Mutating a minibinder against a Lentzea winged helix-turn-helix protein

The target is a winged helix-turn-helix domain-containing protein from Lentzea, possibly a single domain of it: MSRRPLPDHPVRLALLDLLAEHGTLTSTQAAARLGESSGLCSFHLRKLAELGLIEEAPHQGGKARPWQLRWESDDEPAADESFSTLVHVTPQEMAEISASIRRLLFRYRDRGTRPPGAVAVTAEVRLLSGDPVR

The starting minibinder is: MKIKNRDLSAEETPDGKFIIRDKNGKPVTKAVPRKEAIEKLREKVLEYLKEDVPDKALHAMIRLYLGLKLLQ

The two are predicted to dock like this:
């Protein structure tokens, strides 16, 4: 067996999942949610930043530096994208989805420092609870 | 529905399942439920994190994974 050290990689992916869910994340928040040390989470967050996957988010001050996903993609953005799908959710689940989407997108509003190559993108999300149109 | 990067695509079949295909269009999975397709993409992200892949490839795979995951 050449067991590779898997703990580093699952932690990194879990951090990306948390960032997608919450929009911003400090190492202390990550540690609390994952049950890992803040030092380990800080190390992996810095590694993700070195890889260009996350960046520091604006913060309200204090020592903790919040992180956010960096959505820079290939040399050019893909063509305009749209999708639709049918989901079955309670009103509470719909509110949770809406909040998660807002947190995901909010990181990119009114940025103090835009990364090179950023383009203006209008994101529109519709959560519709009606029957299909005839 | 279809989302893709340079290495993989995830395409929804008419029955609401997904097929993951490689860059040549060859199926890597059969038509599977969305949850299983997400797990396949998660496995690929973990593989890329362990390997010395170019940053653009890693970023694109993570965005594909998160895109399919956040679609629901």
């Amino acid at each position: 067996m050449s067991r590779r050290p898997l703990p580093d990689h699952p932690v990194r992916l879990a951090l990306l999942d948390l960032l997608a869910e919450h929009g911003t994340l400090t190492s202390t928040q990550a540690a609390a949610r994952l049950g890992e040390s803040s030092g380990l989470c800080s190390f992996h967050l810095r590694k993700l930043a070195e890889l260009g996957l996350i960046e520091e988010a604006p913060h309200q001050g204090g020592k903790a530096r919040p992180w956010q996903l960096r959505w820079e993609s290939d040399d050019e953005p893909a063509a305009d994208e749209s999708f639709s799908t049918l989901v079955h959710v309670t009103p509470q689940e719909m509110a949770e989805i809406s909040a998660s989407i807002r947190r995901l997108l909010f990181r990119y509003r009114d940025r103090g420092t835009r990364p090179p190559g950023a383009v203006a993108v209008t994101a529109e999300v519709r959560l519709l609870s009606g029957d299909p149109v005839r | 529905m279809k989302i893709k990067n340079r290495d993989l695509s995830a395409e929804e079949t008419p029955d609401g399942k997904f097929i993951i295909r490689d860059k040549n269009g060859k199926p890597v999975t059969k038509a599977v439920p969305r949850k299983e397709a997400i797990e396949k993409l998660r496995e690929k992200v973990l593989e890329y994190l362990k390997e010395d892949v170019p940053d653009k490839a890693l970023h694109a795979m993570i965005r594909l994974y998160l895109g399919l995951k956040l679609l629901q």

All structures and binding effects described here are predicted by computation, not measured.

1. Problem: What does R42V, in the binder's first helix, do to the starting design? Solution: Predicted affinity decreases. Binder Arg42 lies against target Leu13 and forms a salt bridge with target Asp17. The valine variant cannot be placed reliably on the target, so its contacts are unknown, but losing the charge pair is a plausible cause. The start remains the working design.

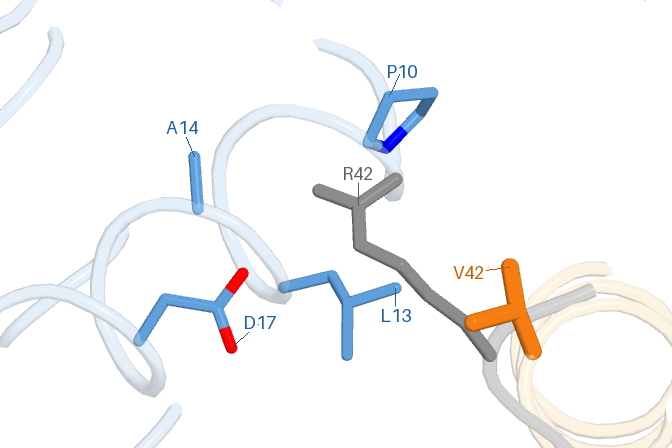
R42V near target Pro10, Leu13, Ala14 and Asp17, with the old side chain gray, the new one orange and target residues blue. In every panel, a dashed line is a polar contact in that particular model; the discussion ignores those that don't recur across predictions.

2. Problem: How does L66K, in the binder's second helix, fare? Solution: It comes out behind in the prediction and is dropped. Binder Leu66 grazes target Asp17, Ala20, Leu69 and Trp71, while lysine yields no dependable model of the complex. These largely nonpolar surroundings probably accommodate a charge poorly.

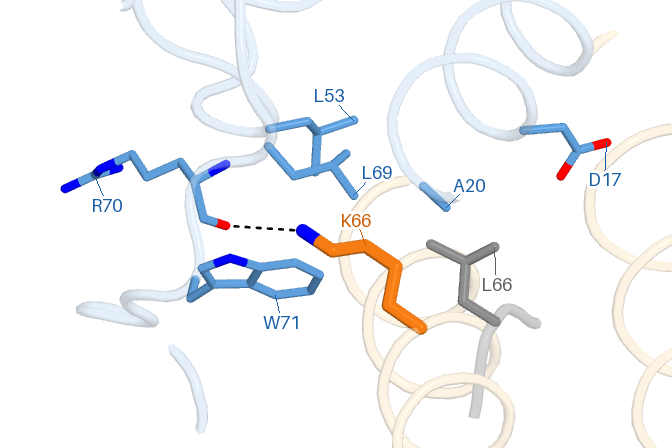
L66K among target Asp17, Ala20, Leu53, Leu69, Arg70 and Trp71.

3. Problem: What follows from pairing K50R in the first helix with L71Q in the binder's tail? Solution: Predicted affinity is about unchanged, and neither is kept. Binder position 50 exchanges faint contacts with target Arg4 and Leu6 for one with His9. Gln71 gives up the leucine's packing against target Phe83, while binder Lys2 gains contact with target Ser84, perhaps compensating.

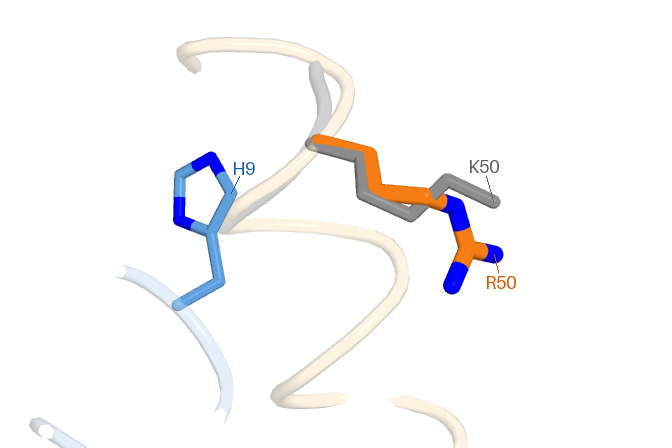
K50R beside target His9, with the old binder superimposed on the new pose.

4. Problem: Does reversing a charge with K50E matter? Solution: The prediction stays about level, so binder Lys50 remains. Glutamate loses the light contacts with target Arg4 and Leu6 and finds no lasting partner, suggesting that this position contributes little.

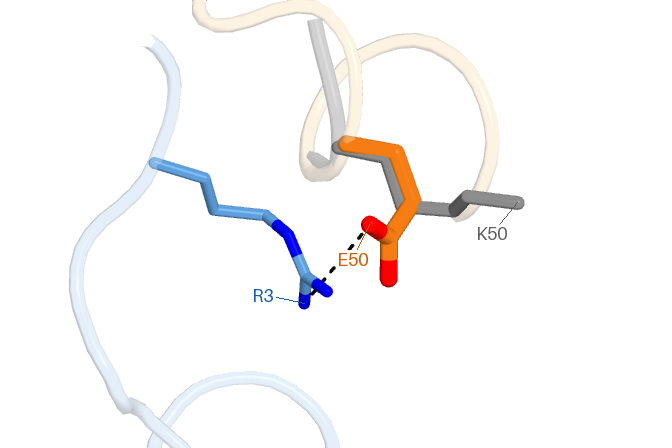
K50E and target Arg3, with the old binder overlaid on the new pose.

5. Problem: What about K50Q together with L70I in the second helix? Solution: The pair makes little predicted difference and is set aside. Binder Gln50 only brushes target His9. Ile70 preserves the leucine's contact with target Ala20 and adds Trp71, so either nonpolar side chain seems to fit.

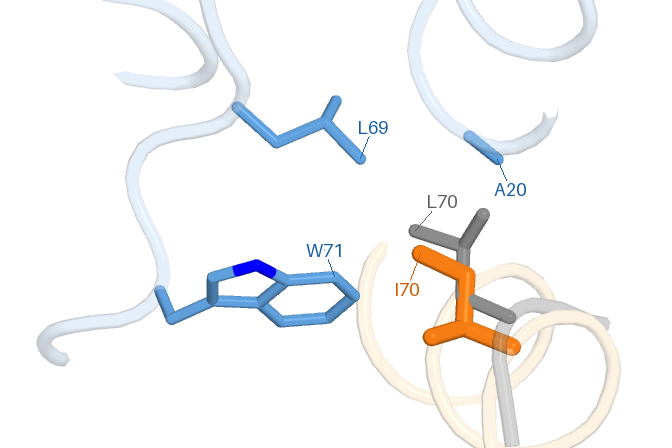
L70I near target Ala20, Leu69 and Trp71, with the old binder aligned to the new pose.

6. Problem: L49M puts an unbranched side chain in the first helix. What happens? Solution: Predicted affinity increases, and Met49 enters the working design. Like leucine, it rests against target His9, but the model adds a backbone hydrogen bond to that residue, and binder Lys56 meets target Asp75. Methionine's flexibility may let the helix settle more favorably.

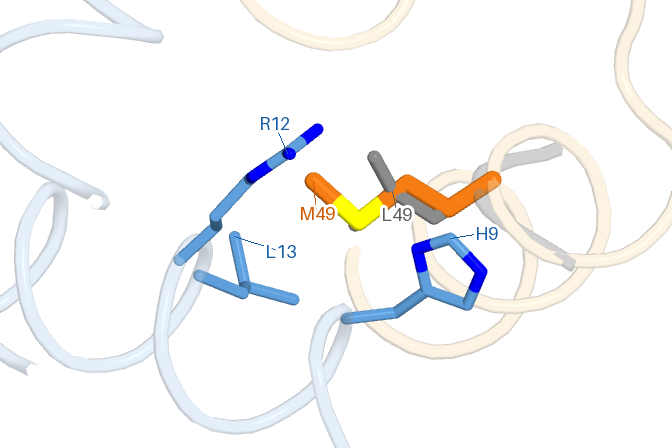
L49M near target His9, Arg12 and Leu13, with the old binder overlaid on the new pose.

7. Problem: What is the effect of H59R in the second helix? Solution: It is predicted to improve binding greatly and is carried forward. Arginine retains the histidine's hydrogen bond to the target backbone at Leu51 and its packing against Leu53, then adds a salt bridge with target Asp75. Its length and positive charge probably suit this acidic loop. Binder Asp55 also gains contact with target Leu51, and binder Arg63 with target Gly52 and Trp71.

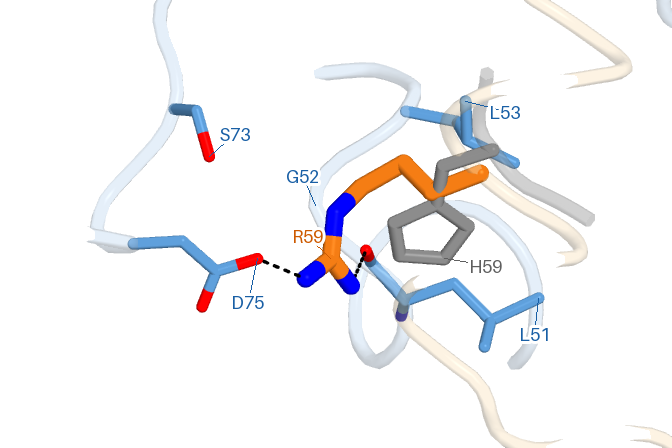
H59R with target Leu51, Gly52, Leu53, Ser73 and Asp75.

8. Problem: One helical turn along, how does R63N fare? Solution: It comes out far behind in the prediction and is discarded. Binder Arg63 hydrogen-bonds to the target backbone at Gly52, Arg70 and Glu72 and leans on Trp71. Asparagine merely skims target Leu53 and Trp71, the binder shifts, and its Lys2 loses a backbone hydrogen bond with target Ser84. Although polar, asparagine appears too short for this network.

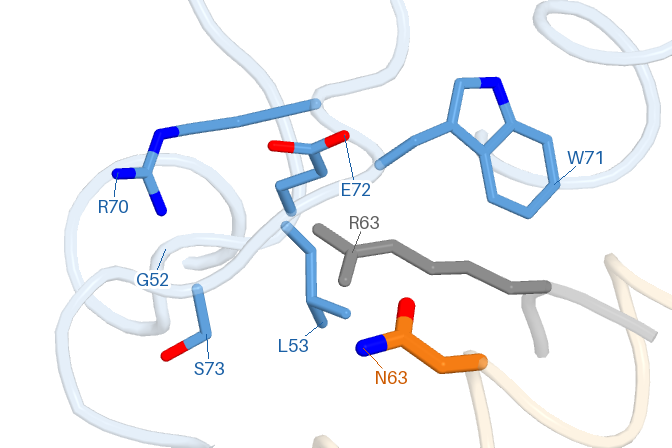
R63N with target Gly52, Leu53, Arg70, Trp71, Glu72 and Ser73.

9. Problem: What if both helices change, through R42M and L66F? Solution: Predicted affinity decreases sharply, and neither is kept. In the working design, Arg42 pairs with target Asp17, and Leu66 nestles against target Leu16, Leu69 and Trp71. No trustworthy arrangement emerges for the variant. Lost charge or crowding by the ring could be responsible, but this round cannot separate them.

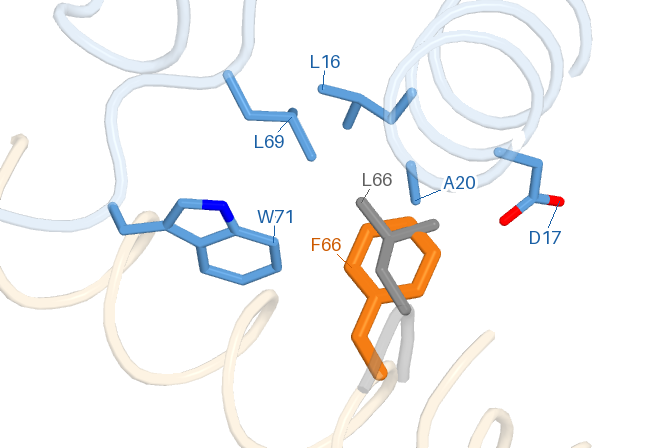
L66F among target Leu16, Asp17, Ala20, Leu69 and Trp71.

10. Problem: R63V introduces a small nonpolar side chain into the second helix. With what result? Solution: It is predicted to impair binding, so binder Arg63 stays. Valine still contacts target Trp71 but cannot supply arginine's hydrogen bonds, suggesting that packing alone is insufficient. Binder Arg59 also moves its hydrogen bond from the backbone of target Leu51 to that of Glu72.

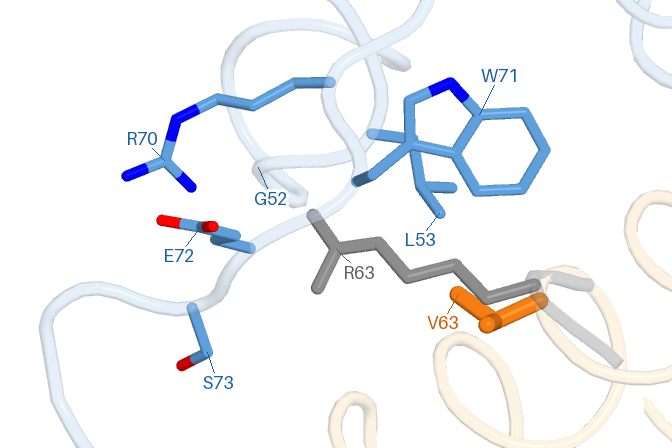
R63V with target Gly52, Leu53, Arg70, Trp71, Glu72 and Ser73.

11. Problem: How does the second helix respond to L66Y? Solution: Predicted affinity decreases steeply, and leucine stays. Tyrosine keeps contact with target Leu16 and Trp71, loses Leu69, reaches Ala20, and hydrogen-bonds to Leu16 and Asp17. Meanwhile, binder Arg63 loses its bond to target Gly52. The bulky, polar-tipped ring may fit this patch poorly despite its new hydrogen bonds.

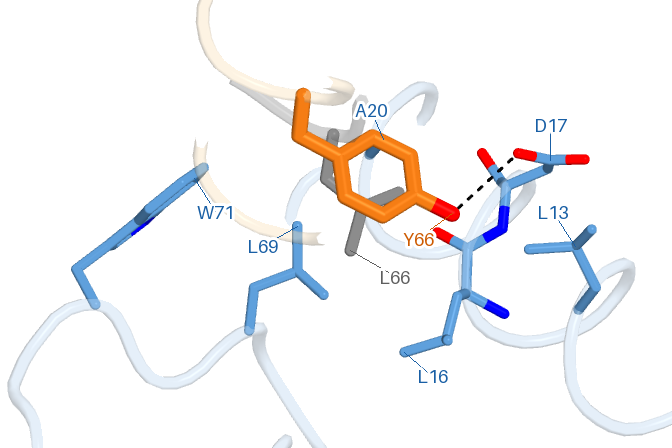
L66Y among target Leu13, Leu16, Asp17, Ala20, Leu69 and Trp71.

12. Problem: What comes of K56R, which exchanges positive side chains early in the second helix? Solution: The prediction is roughly a tie, and Lys56 is retained. Either residue makes only glancing contact with target Asp75. The backbone bond between binder Lys2 and target Ser84 disappears without evident cost.

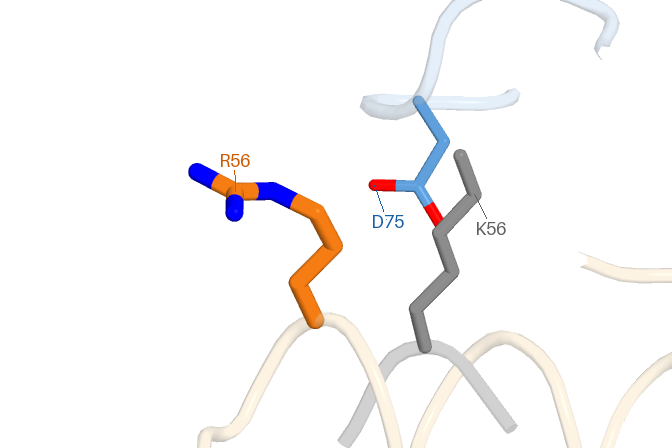
K56R beside target Asp75.

13. Problem: What do I3L in the binder's first strand and G67K in its second helix do together? Solution: They come out ahead in the prediction, and both join the working design. Where glycine scarcely reached target Trp71, Lys67 lies against it and forms a salt bridge with target Glu81. Leu3 brushes target Ser82, whereas isoleucine had no stable partner. Binder Lys56 and Arg59 now engage target Glu76. The contacts point toward the lysine, but neither mutation is tested alone.

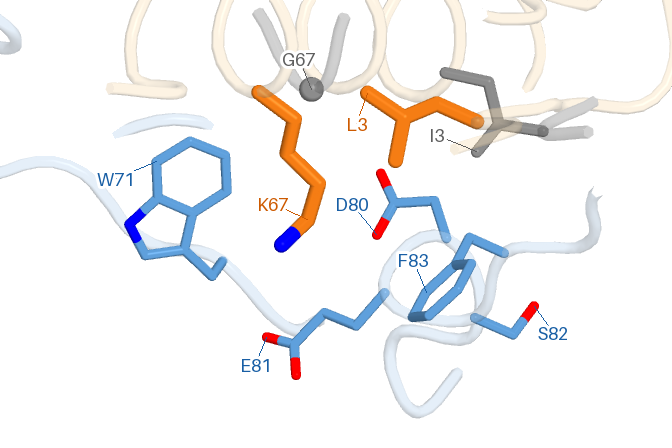
G67K and I3L with target Trp71, Asp80, Glu81, Ser82 and Phe83.

14. Problem: Back in the first helix, what does L46M do? Solution: Predicted affinity holds about steady, and the mutation is left out. Methionine keeps the leucine's contacts with target His9 and Leu13 and adds Pro10. Leucine apparently covers this surface well enough.

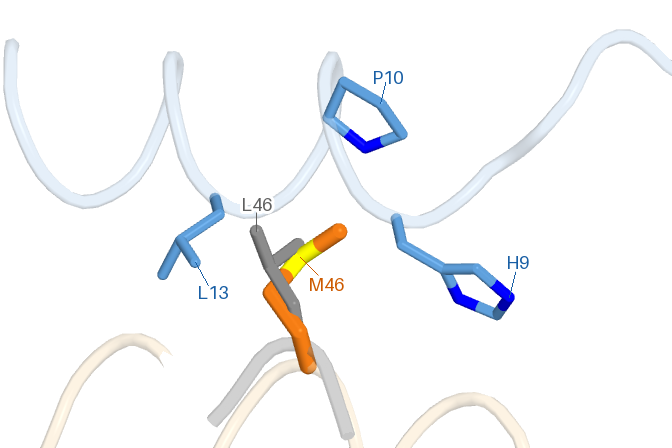
L46M against target His9, Pro10 and Leu13.

15. Problem: How does K4L in the first strand fare alongside K50R? Solution: The predicted result is much the same, so neither is adopted. Binder Lys4 hardly meets target Asp80, whereas Leu4 sits against Asp80, Glu81 and Ser82. Position 50 stays marginal, near target Leu6 and His9. A nonpolar side chain may gain little from such a polar loop.

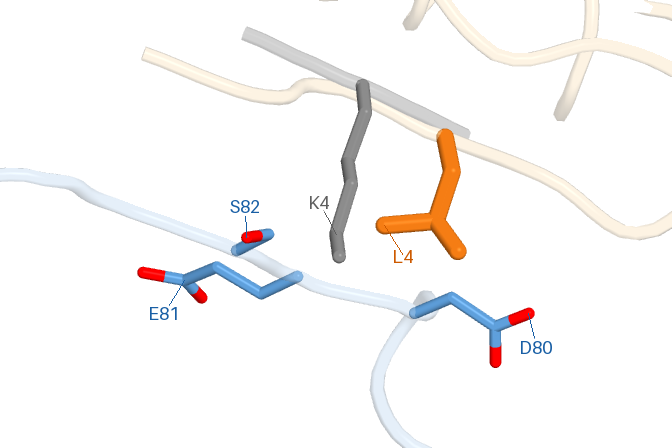
K4L beside target Asp80, Glu81 and Ser82.

16. Problem: With binder Lys67 now a turn away, what does R63N do? Solution: It is again predicted to impair binding severely and is rejected. Hydrogen bonds to target Gly52 and Arg70 vanish, leaving slight contacts with Leu53, Trp71 and Glu72. The binder moves, and its Lys56 and Arg59 lose target Glu76. Arg63 seems to help position its neighbors.

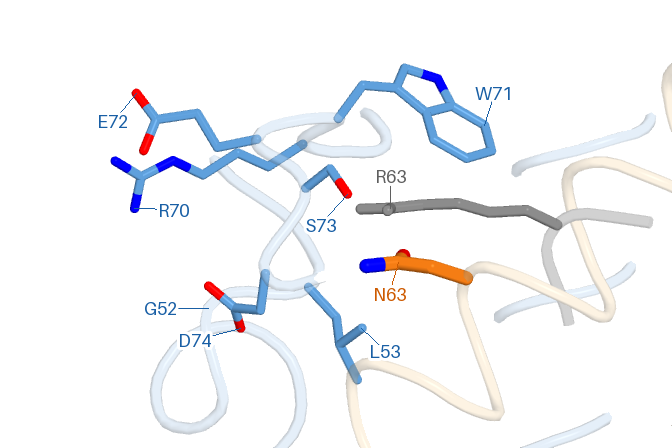
R63N with target Gly52, Leu53 and Arg70 through Asp74.

17. Problem: What if N5L, in a binder loop, accompanies R63N? Solution: This pair falls far behind the working design in the prediction and is dropped. Neither asparagine nor leucine at position 5 holds a target contact. The shift and lost interactions match those of R63N alone, which probably explains the result.

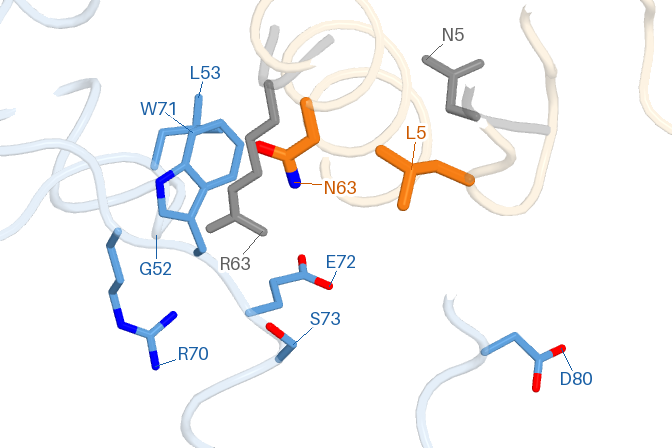
R63N and N5L with target Gly52, Leu53, Arg70 through Ser73, and Asp80.

18. Problem: What happens when R59F places an aromatic ring in the second helix? Solution: Predicted affinity decreases greatly, so Arg59 stays. Phenylalanine still lies against target Leu51 and Leu53 but loses the Gly52 contact, the Leu51 backbone hydrogen bond and the Glu76 salt bridge. This site appears to reward polar interactions as well as packing.

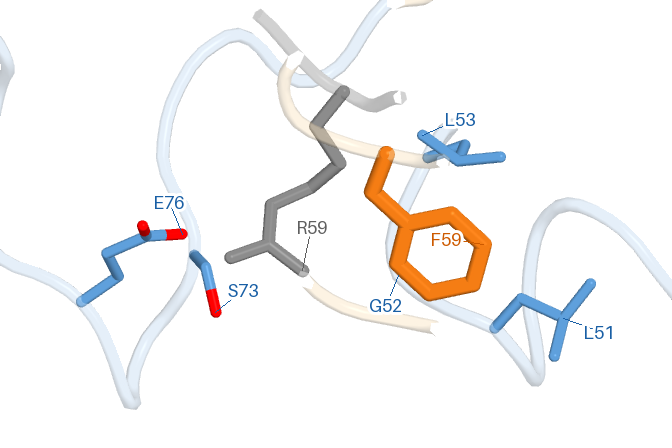
R59F with target Leu51, Gly52, Leu53, Ser73 and Glu76.

The best design carries I3L, L49M, H59R and G67K, has a confidently modelled interface, and comes out far ahead of the start in the prediction: MKLKNRDLSAEETPDGKFIIRDKNGKPVTKAVPRKEAIEKLREKVLEYMKEDVPDKALRAMIRLYLKLKLLQ

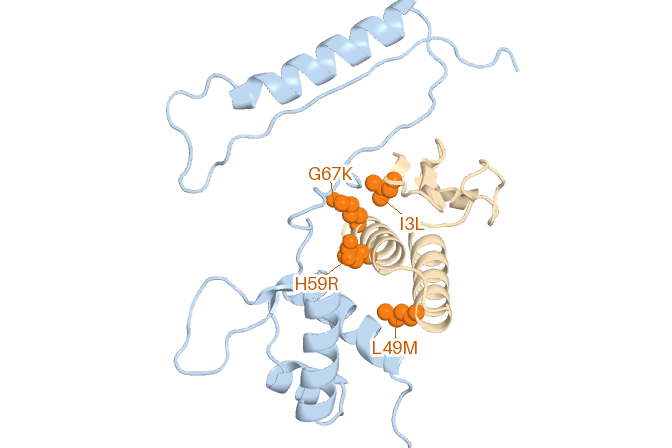
The final complex, with the target pale blue, the binder pale orange and side chains that differ from the start as orange spheres.

What does this target want from a binder? The predictions favor nonpolar packing bordered by long, positive side chains. Binder Arg59 and Arg63 hydrogen-bond to the backbone of target loops, while binder Arg59 and Lys67 pair with target Glu76 and Glu81, respectively. Target Asp17 is met by binder Arg42, Tyr65 and Lys69. For packing, the predictions favor leucine at binder position 66, against target Leu16, Leu69 and Trp71, and methionine at 49, against target His9 and Arg12.

Binder positions 46 and 70 tolerate the similar nonpolar residues tried, and position 50 accepts either charge. The predictions argue against replacing the binder's arginines at 42, 59 and 63 with shorter or uncharged residues, and against putting a charge or an aromatic ring at 66, even when the ring adds contacts.